The starting design is an 88-residue minibinder that rests its first helix and several strands against a largely helical patch of its target, a transglycosylase SLT domain-containing protein from Bacteroidales. All complexes described here are modeled, and every binding outcome is a prediction drawn from them, not a measurement.

Target sequence: MPALAFALCTASVAQDYQAIFEKEWIEAKKYTTRQKEIWEVVFSEFGLPVELAAAVVFPELLRYSALQNLMETVAIKALYLQGGTRGADFSIGRFQMKPSFAEALEHDWMQIPLRHEYEIYFDLADNVYARRARIRRLDNPEWQCIYLALFLKLLYRRFPELAEETATGQVRFCATAYNGSFRDSYEEIRRRAGRRFYHTDFMPTAATVYYSYSDIAVSYYKKTNGDRFW

Starting binder sequence: FEFNAEKLAEDMEEFFKEEFGEENLKSLDIEVLENKDEPDGEDELQVIIFKLNIETSDGTKYVIILELVFNKKTYEVRVKTLSEEVSS

The two are predicted to dock like this:
């Protein structure tokens, strides 16, 4: 086999994602720099490391930078507004969160006493008013960070042993949970880590190239933070 | 379940203004050209065609034909720009 094809056939071979996503990587990093103050304020309020949160969401910032179709973006918002996740469950905003993920996150947050500490509450009704508010939150930079913080708080509450993992282990687990269903068991989330489900196409085709979300997140973390002690 | 095409057009106009910036628009009109059911084997599709007439503040005019296909059985949605014409 050619050396390139062999490298593509081995799931454990590290890839240079910055070279693969060169333009998108540059744009995603520019966004993180512009938003640094907001990110530091929000994640500090929740007692969360900003470098963890940034790594978890960075693959979505790459996807957002690759997706530049205003008309399709406008259409998916209208479809979700009218039909809920039945009508459309496409990712919205810079963190590329699906409405179904946000709905599940809101539901689980409303079940725990921690919501009172932060004074954050959601309208869980399945109606146009709740959905429009959710669209606005998904499009809002501060609320994008709040949603990510709530997700991380729920994840560590559910899996306290996660805090004993290495920094890169925590990034990998949290990124894997963010990219899929955070309601899965610990073992199911660990099993999904490294699987190649990530792509930057709006509508995948047979030509679509797939990558590991968690590998991209860990790669970003290492490039930005090195192997520094937490 | 099926979409109300005229309501979709209204919501799309509102979201477009938010995304593009209302100050950058001279006019915006989204017209429903088609809204029909079509069989696809054992499935049933709702096909909606929109015509978007956009004039920006600098006088540039866009005419965009957008196709939405919703599979009523699987709930899969496809959105595709069929054409885009630009004039100034």
């Amino acid at each position: 086999m050619p050396a390139l094809a062999f490298a593509l056939c081995t799931a454990s071979v590290a890839q240079d994602y910055q070279a693969i996503f060169e333009k998108e990587w540059i744009e995603a990093k520019k966004y993180t720099t512009r938003q640094k103050e907001i990110w530091e304020v929000v994640f500090s309020e929740f007692g969360l490391p900003v470098e963890l949160a940034a790594a978890v969401v960075f693959p979505e910032l790459l996807r957002y930078s690759a997706l530049q179709n205003l008309m399709e973006t406008v259409a998916i918002k209208a479809l979700y507004l009218q039909g809920g996740t039945r009508g459309a469950d496409f990712s919205i905003g810079r963190f590329q969160m699906k409405p179904s993920f946000a709905e599940a996150l809101e539901h689980d947050w409303m079940q725990i006493p921690l919501r009172h500490e932060y004074e954050i509450y959601f309208d869980l009704a399945d109606n146009v008013y709740a959905r429009r508010a959710r669209i606005r939150r998904l499009d809002n930079p501060e609320w994008q960070c709040i949603y990510l913080a709530l997700f991380l708080k729920l994840l560590y509450r559910r899996f306290p042993e996660l805090a004993e993992e290495t920094a890169t282990g925590q990034v990998r687990f949290c990124a894997t949970a963010y990219n899929g269903s955070f309601r899965d068991s610990y073992e199911e989330i660990r099993r999904r880590a490294g699987r190649r489900f990530y792509h930057t196409d709006f509508m995948p085709t047979a030509a679509t190239v797939y990558y590991s979300y968690s590998d991209i997140a860990v790669s970003y973390y290492k490039k930005t933070n090195g192997d520094r002690f937490w | 379940f099926e979409f109300n095409a005229e309501k979709l057009a209204e919501d799309m106009e509102e979201f477009f203004k938010e995304e593009f910036g209302e100050e950058n628009l001279k006019s915006l009109d989204i017209e429903v050209l088609e809204n029909k059911d079509e069989p696809d084997g054992e499935d049933e599709l709702q096909v909606i065609i929109f015509k978007l007439n956009i004039e920006t503040s600098d006088g540039t005019k866009y005419v965009i034909i957008l196709e939405l296909v919703f599979n009523k059985k699987t709930y899969e949605v496809r959105v595709k720009t069929l054409s885009e014409e630009v004039s100034s």

Binder helix 1 lays L8, M12, F15 and F16 along the target helix that runs from L70 to Q82, while its glutamates pair with target K77 and R132. The binder's N-terminal loop lies over the target around Q82 to G87, and its strands meet target M71, E72, A75, L79 and R86. Each trial is made from, and compared with, the best design so far, called the baseline.

Trial 1 makes the edit F15D, and predicted affinity falls sharply. In the baseline, this helix 1 phenylalanine sits among target V74, K77, A78, L81 and I135. With aspartate, the model finds no reliable placement for the binder. A short, charged side chain is probably a poor substitute for a ring in so nonpolar a site, and F15 stays.

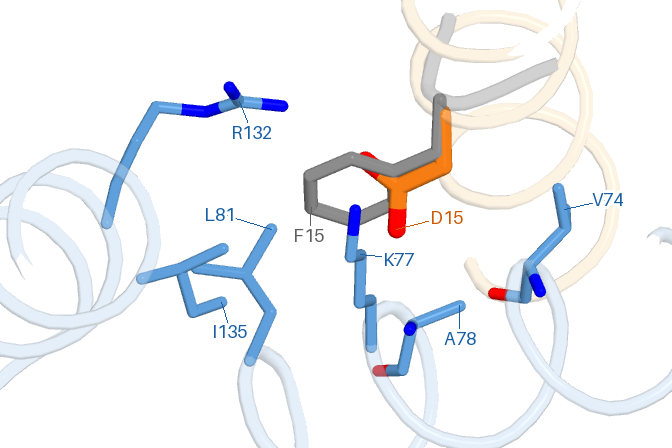
F15D laid onto the baseline pose near target V74, K77, A78, L81, R132 and I135, with the old side chain gray, the new one orange and target residues blue. Here and below, any dashes link polar atoms that lie close in one sampled model; the text goes by what most predictions agree on, which may be fewer bonds.

In trial 2, F16V gives a large predicted gain. The phenylalanine, also on helix 1, touches target L70, M71 and V74, and valine keeps only M71 and V74. Elsewhere, binder I54 now reaches target M71, and binder V77 reaches target G87 and F90. This suggests that the smaller nonpolar side chain lets the strands settle closer to the target. F16V enters the baseline.

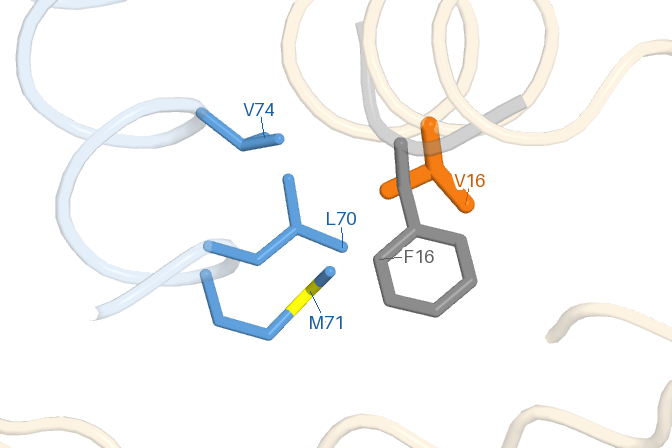
F16V beside target L70, M71 and V74.

Trial 3, K80A, leaves predicted affinity about the same. Lysine and alanine at this strand 4 position both only graze target E72, so the opposite charges appear to contribute little. The edit is not kept.

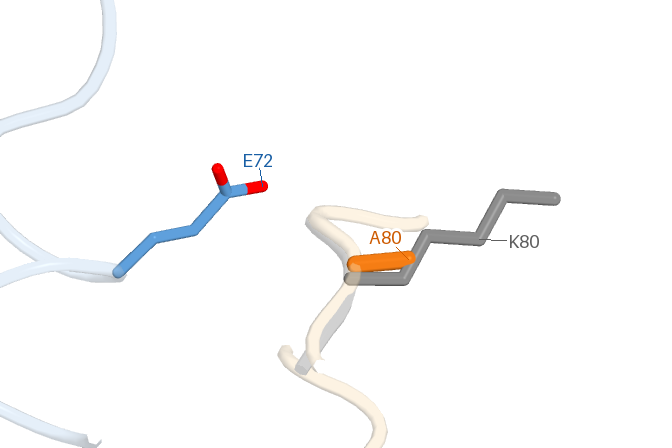
K80A beside target E72.

Trial 4 combines F15S+V77L, and predicted affinity is much lower. Serine retains only target V74 from the broad patch that binder F15 covers. On strand 4, leucine at binder position 77 holds target F90 but loses G87. The two effects cannot be separated, although loss of the ring would agree with trial 1. Neither edit is carried forward.

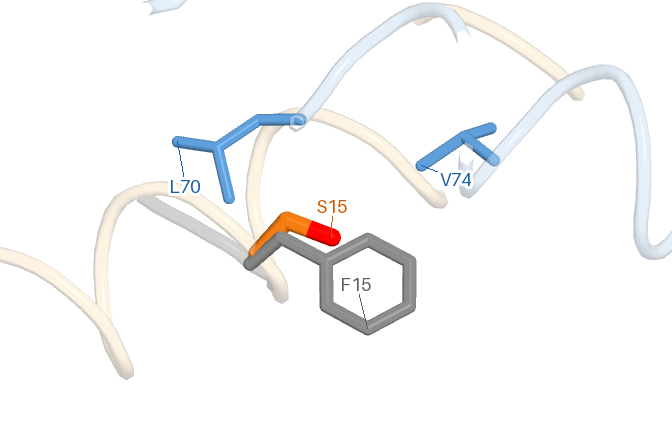
F15S near target L70 and V74, with the baseline binder laid onto the new pose.

In trial 5, E19D+F20V is predicted to improve binding. In the current baseline, binder E19 lies against target L70 without the salt bridge it had in the starting design. Aspartate keeps the L70 contact and pairs with target K77, although it also comes near the like charge of target D139. Next to it on helix 1, F20 rests on target L70, which valine only brushes. The restored salt bridge, the reduced bulk or both may account for the gain, and both edits join the baseline.

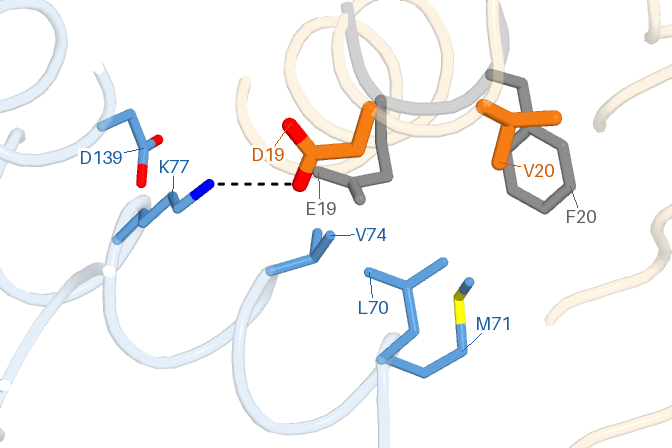
E19D+F20V among target L70, M71, V74, K77 and D139.

Trial 6 introduces Y75N, with no clear change in predicted affinity. Like the tyrosine on strand 4, asparagine lies against target R86, and its backbone adds a hydrogen bond to the backbone of target G87. That bond brings no evident net benefit, so the baseline keeps Y75.

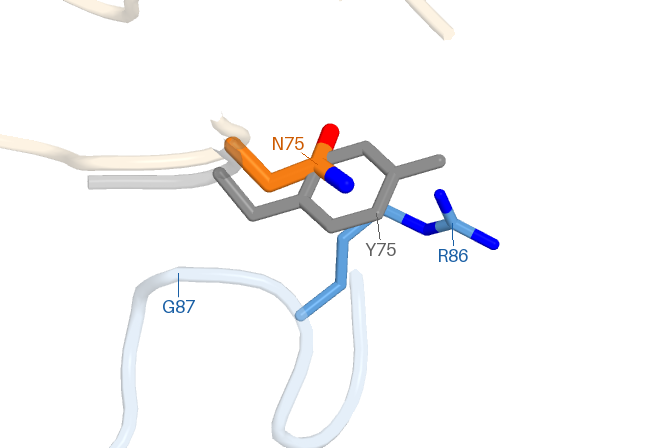
Y75N beside target R86 and G87.

With L8Y, trial 7 shows a large predicted loss. The helix 1 leucine fits against target A78, L79 and Q82. Tyrosine trades Q82 for target A75, whose backbone it also hydrogen bonds. The surroundings shift as well: binder K7, V77 and V79 gain contacts with target Q82, L79 and A75, respectively, while binder F1 leaves target G83 and binder V77 leaves target G87. The ring may fit poorly enough to outweigh the new contacts, and L8 is retained.

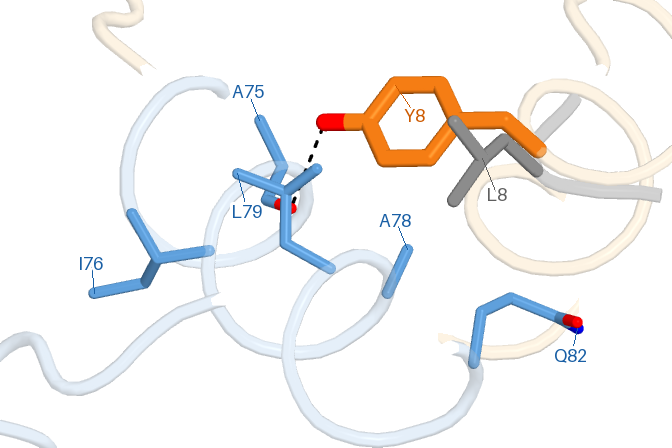
L8Y among target A75, I76, A78, L79 and Q82.

Trial 8 tests L52A, and predicted affinity rises. Both side chains at this strand 2 position touch target M71. After the edit, binder V16 and I54 no longer reach M71, and binder V20 takes over from D19 against target L70. Less crowding around the methionine is one possibility, but the contacts do not clearly explain the gain. L52A is carried forward.

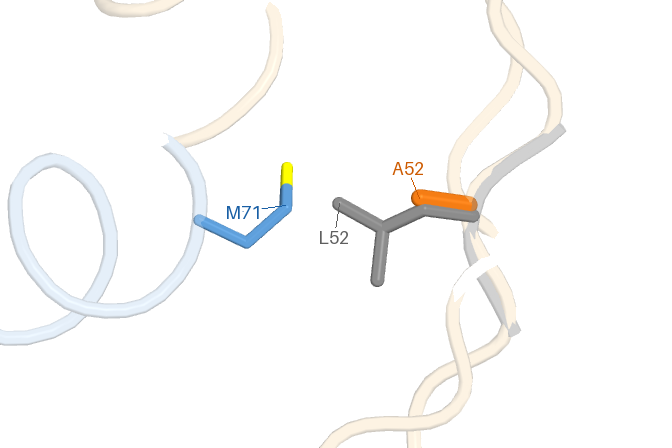
L52A beside target M71.

In trial 9, L25I+Y75G is predicted to leave binding much as it was. Binder position 25 lies in a loop and has no consistent contact with the target in either form. Glycine at binder position 75 replaces the tyrosine's packing against target R86 with a glancing approach to R86 and G87, which suggests that the ring is dispensable. The baseline is unchanged.

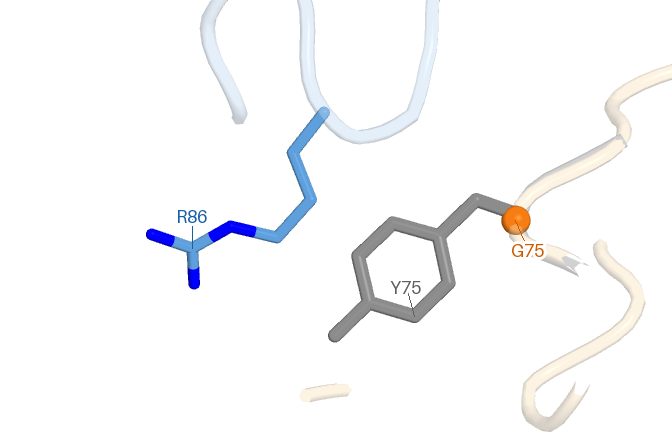
Y75G beside target R86.

Trial 10 applies Y75N to the baseline that now includes A52, and predicted affinity again holds level. Asparagine keeps target R86 and forms the same backbone hydrogen bond with target G87, while binder F15 gains a contact with target R132. Position 75 seems tolerant in both backgrounds, and the edit is not adopted.

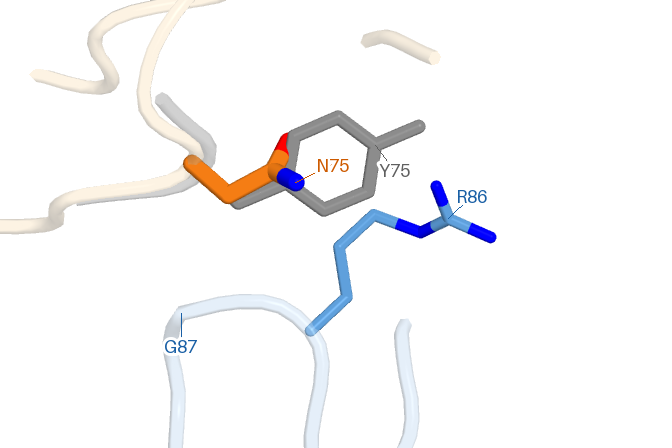
Y75N with target R86 and G87.

Trial 11, F1G, has little effect on predicted affinity. The N-terminal phenylalanine touches target G83, whereas glycine makes no lasting contact. A ring at the end of a loop apparently adds little here, in contrast to F15 on the helix. F1 remains in the baseline.

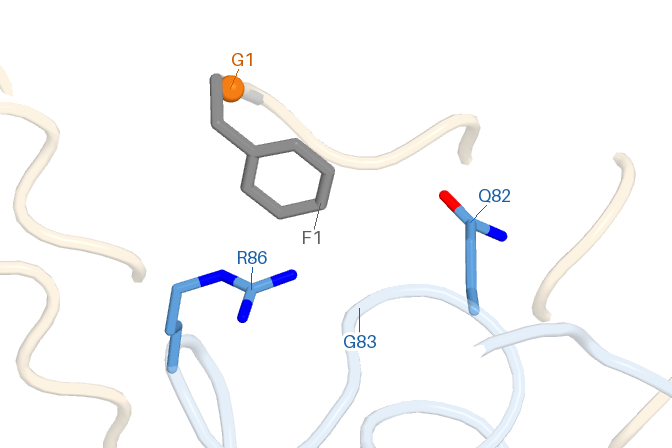
F1G near target Q82, G83 and R86.

Trial 12 pairs L8F+D19V and is predicted to impair binding severely. Like tyrosine, phenylalanine at binder position 8 contacts target A75, A78 and L79 but loses Q82, and binder V77 again gains target L79. Valine at position 19 touches target L70, giving up both the salt bridge to target K77 and the like-charge approach to target D139. Either edit could contribute, though the resemblance to trial 7 makes the ring a plausible cause. Both are set aside.

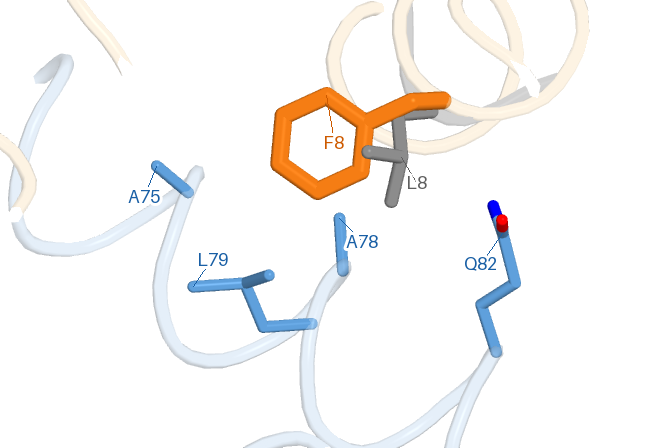
L8F among target A75, A78, L79 and Q82.

In trial 13, I30M yields neither a clear predicted gain nor a loss. The strand 1 isoleucine scarcely reaches target M71. Methionine makes fuller contact with it, and binder V16 regains M71 too. Extra packing on this target residue does not seem to help in itself, and I30 stays.

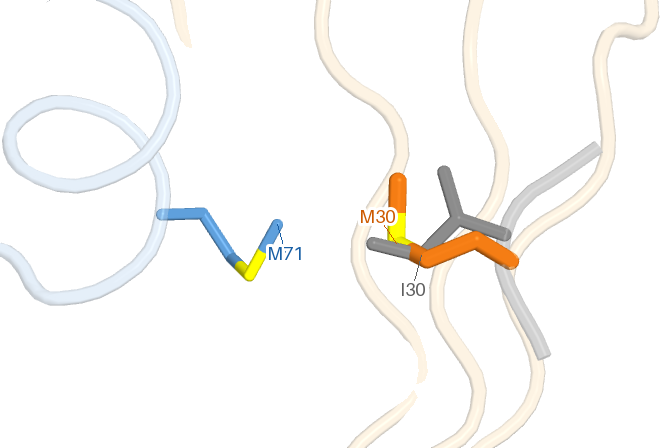
I30M beside target M71.

Trial 14 makes the edit L8H, and predicted affinity is far lower. Histidine keeps target A78 and L79 but loses Q82. The binder's N-terminal loop also loosens: F1 leaves target G83, F3 leaves target Q82, and N4 loses its backbone hydrogen bond to Q82. A new hydrogen bond from binder D11 to Q82 does not compensate, nor do contacts from binder V16 and L66 to target M71 and E72, respectively. Every ring tried at position 8 loses Q82 whatever its polarity, so shape is the likelier problem. The baseline keeps leucine.

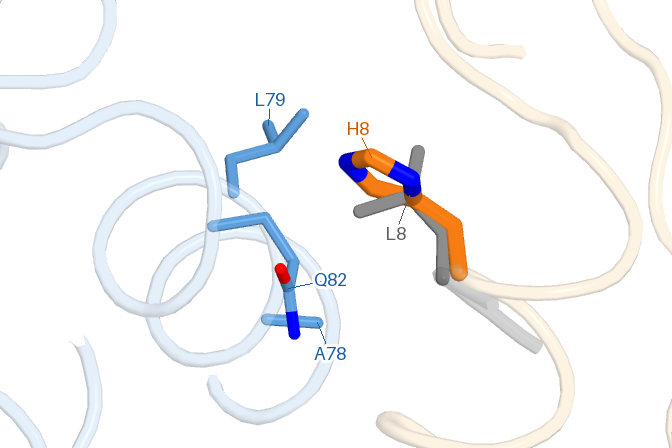
L8H among target A78, L79 and Q82.

Trial 15 tests L68M, and predicted affinity is essentially unchanged. Leucine and methionine on strand 3 both lie against target L79, consistent with an even exchange of similarly sized nonpolar side chains. The edit is not kept.

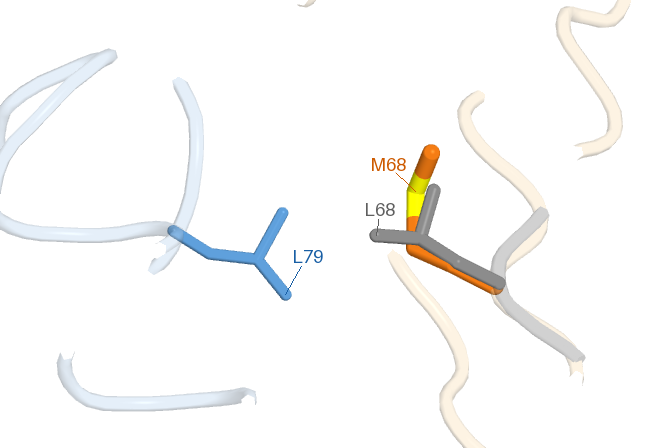
L68M beside target L79.

The best design overall is the one from trial 8, which carries F16V+E19D+F20V+L52A. Its predicted affinity is much higher than that of the starting design, and its interface is modeled with confidence.

Final binder sequence: FEFNAEKLAEDMEEFVKEDVGEENLKSLDIEVLENKDEPDGEDELQVIIFKANIETSDGTKYVIILELVFNKKTYEVRVKTLSEEVSS

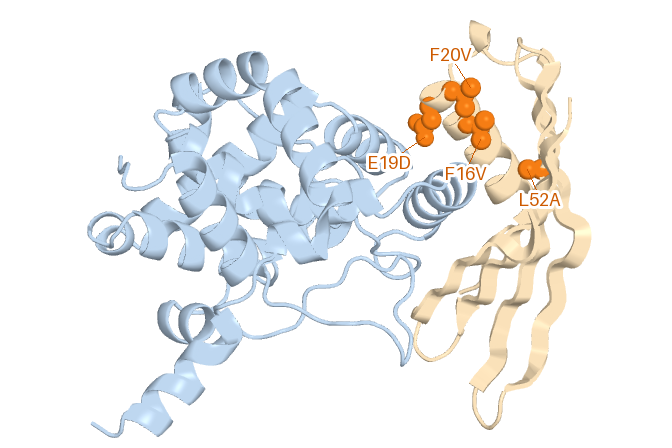
The whole final complex, with the target pale blue, the binder pale orange and the side chains that differ from the start as orange spheres.

The predictions favor a binder that anchors helix 1 on the target helix through two nonpolar side chains: leucine at position 8, against target A78, L79 and Q82, and phenylalanine at position 15, against target V74, K77, A78, L81 and I135. Around target L70, M71 and V74, they favor smaller nonpolar residues, namely valine at binder position 16 and alanine at 52. Valine at 20 and an aspartate at 19 that pairs with target K77 are supported only as a combination. In the final model, the binder's N-terminal loop also holds target Q82, and strand 4 meets target N69, E72, F90, F202 and M203, though no trial isolates the value of these contacts.

Binder positions 1, 25, 30, 68, 75 and 80 accept the substitutions tried with little predicted effect, and an added contact or hydrogen bond is no assurance of a predicted gain. The changes to avoid are a ring at position 8, a small polar or charged residue at position 15, and a return to the bulkier side chains at positions 16 and 52.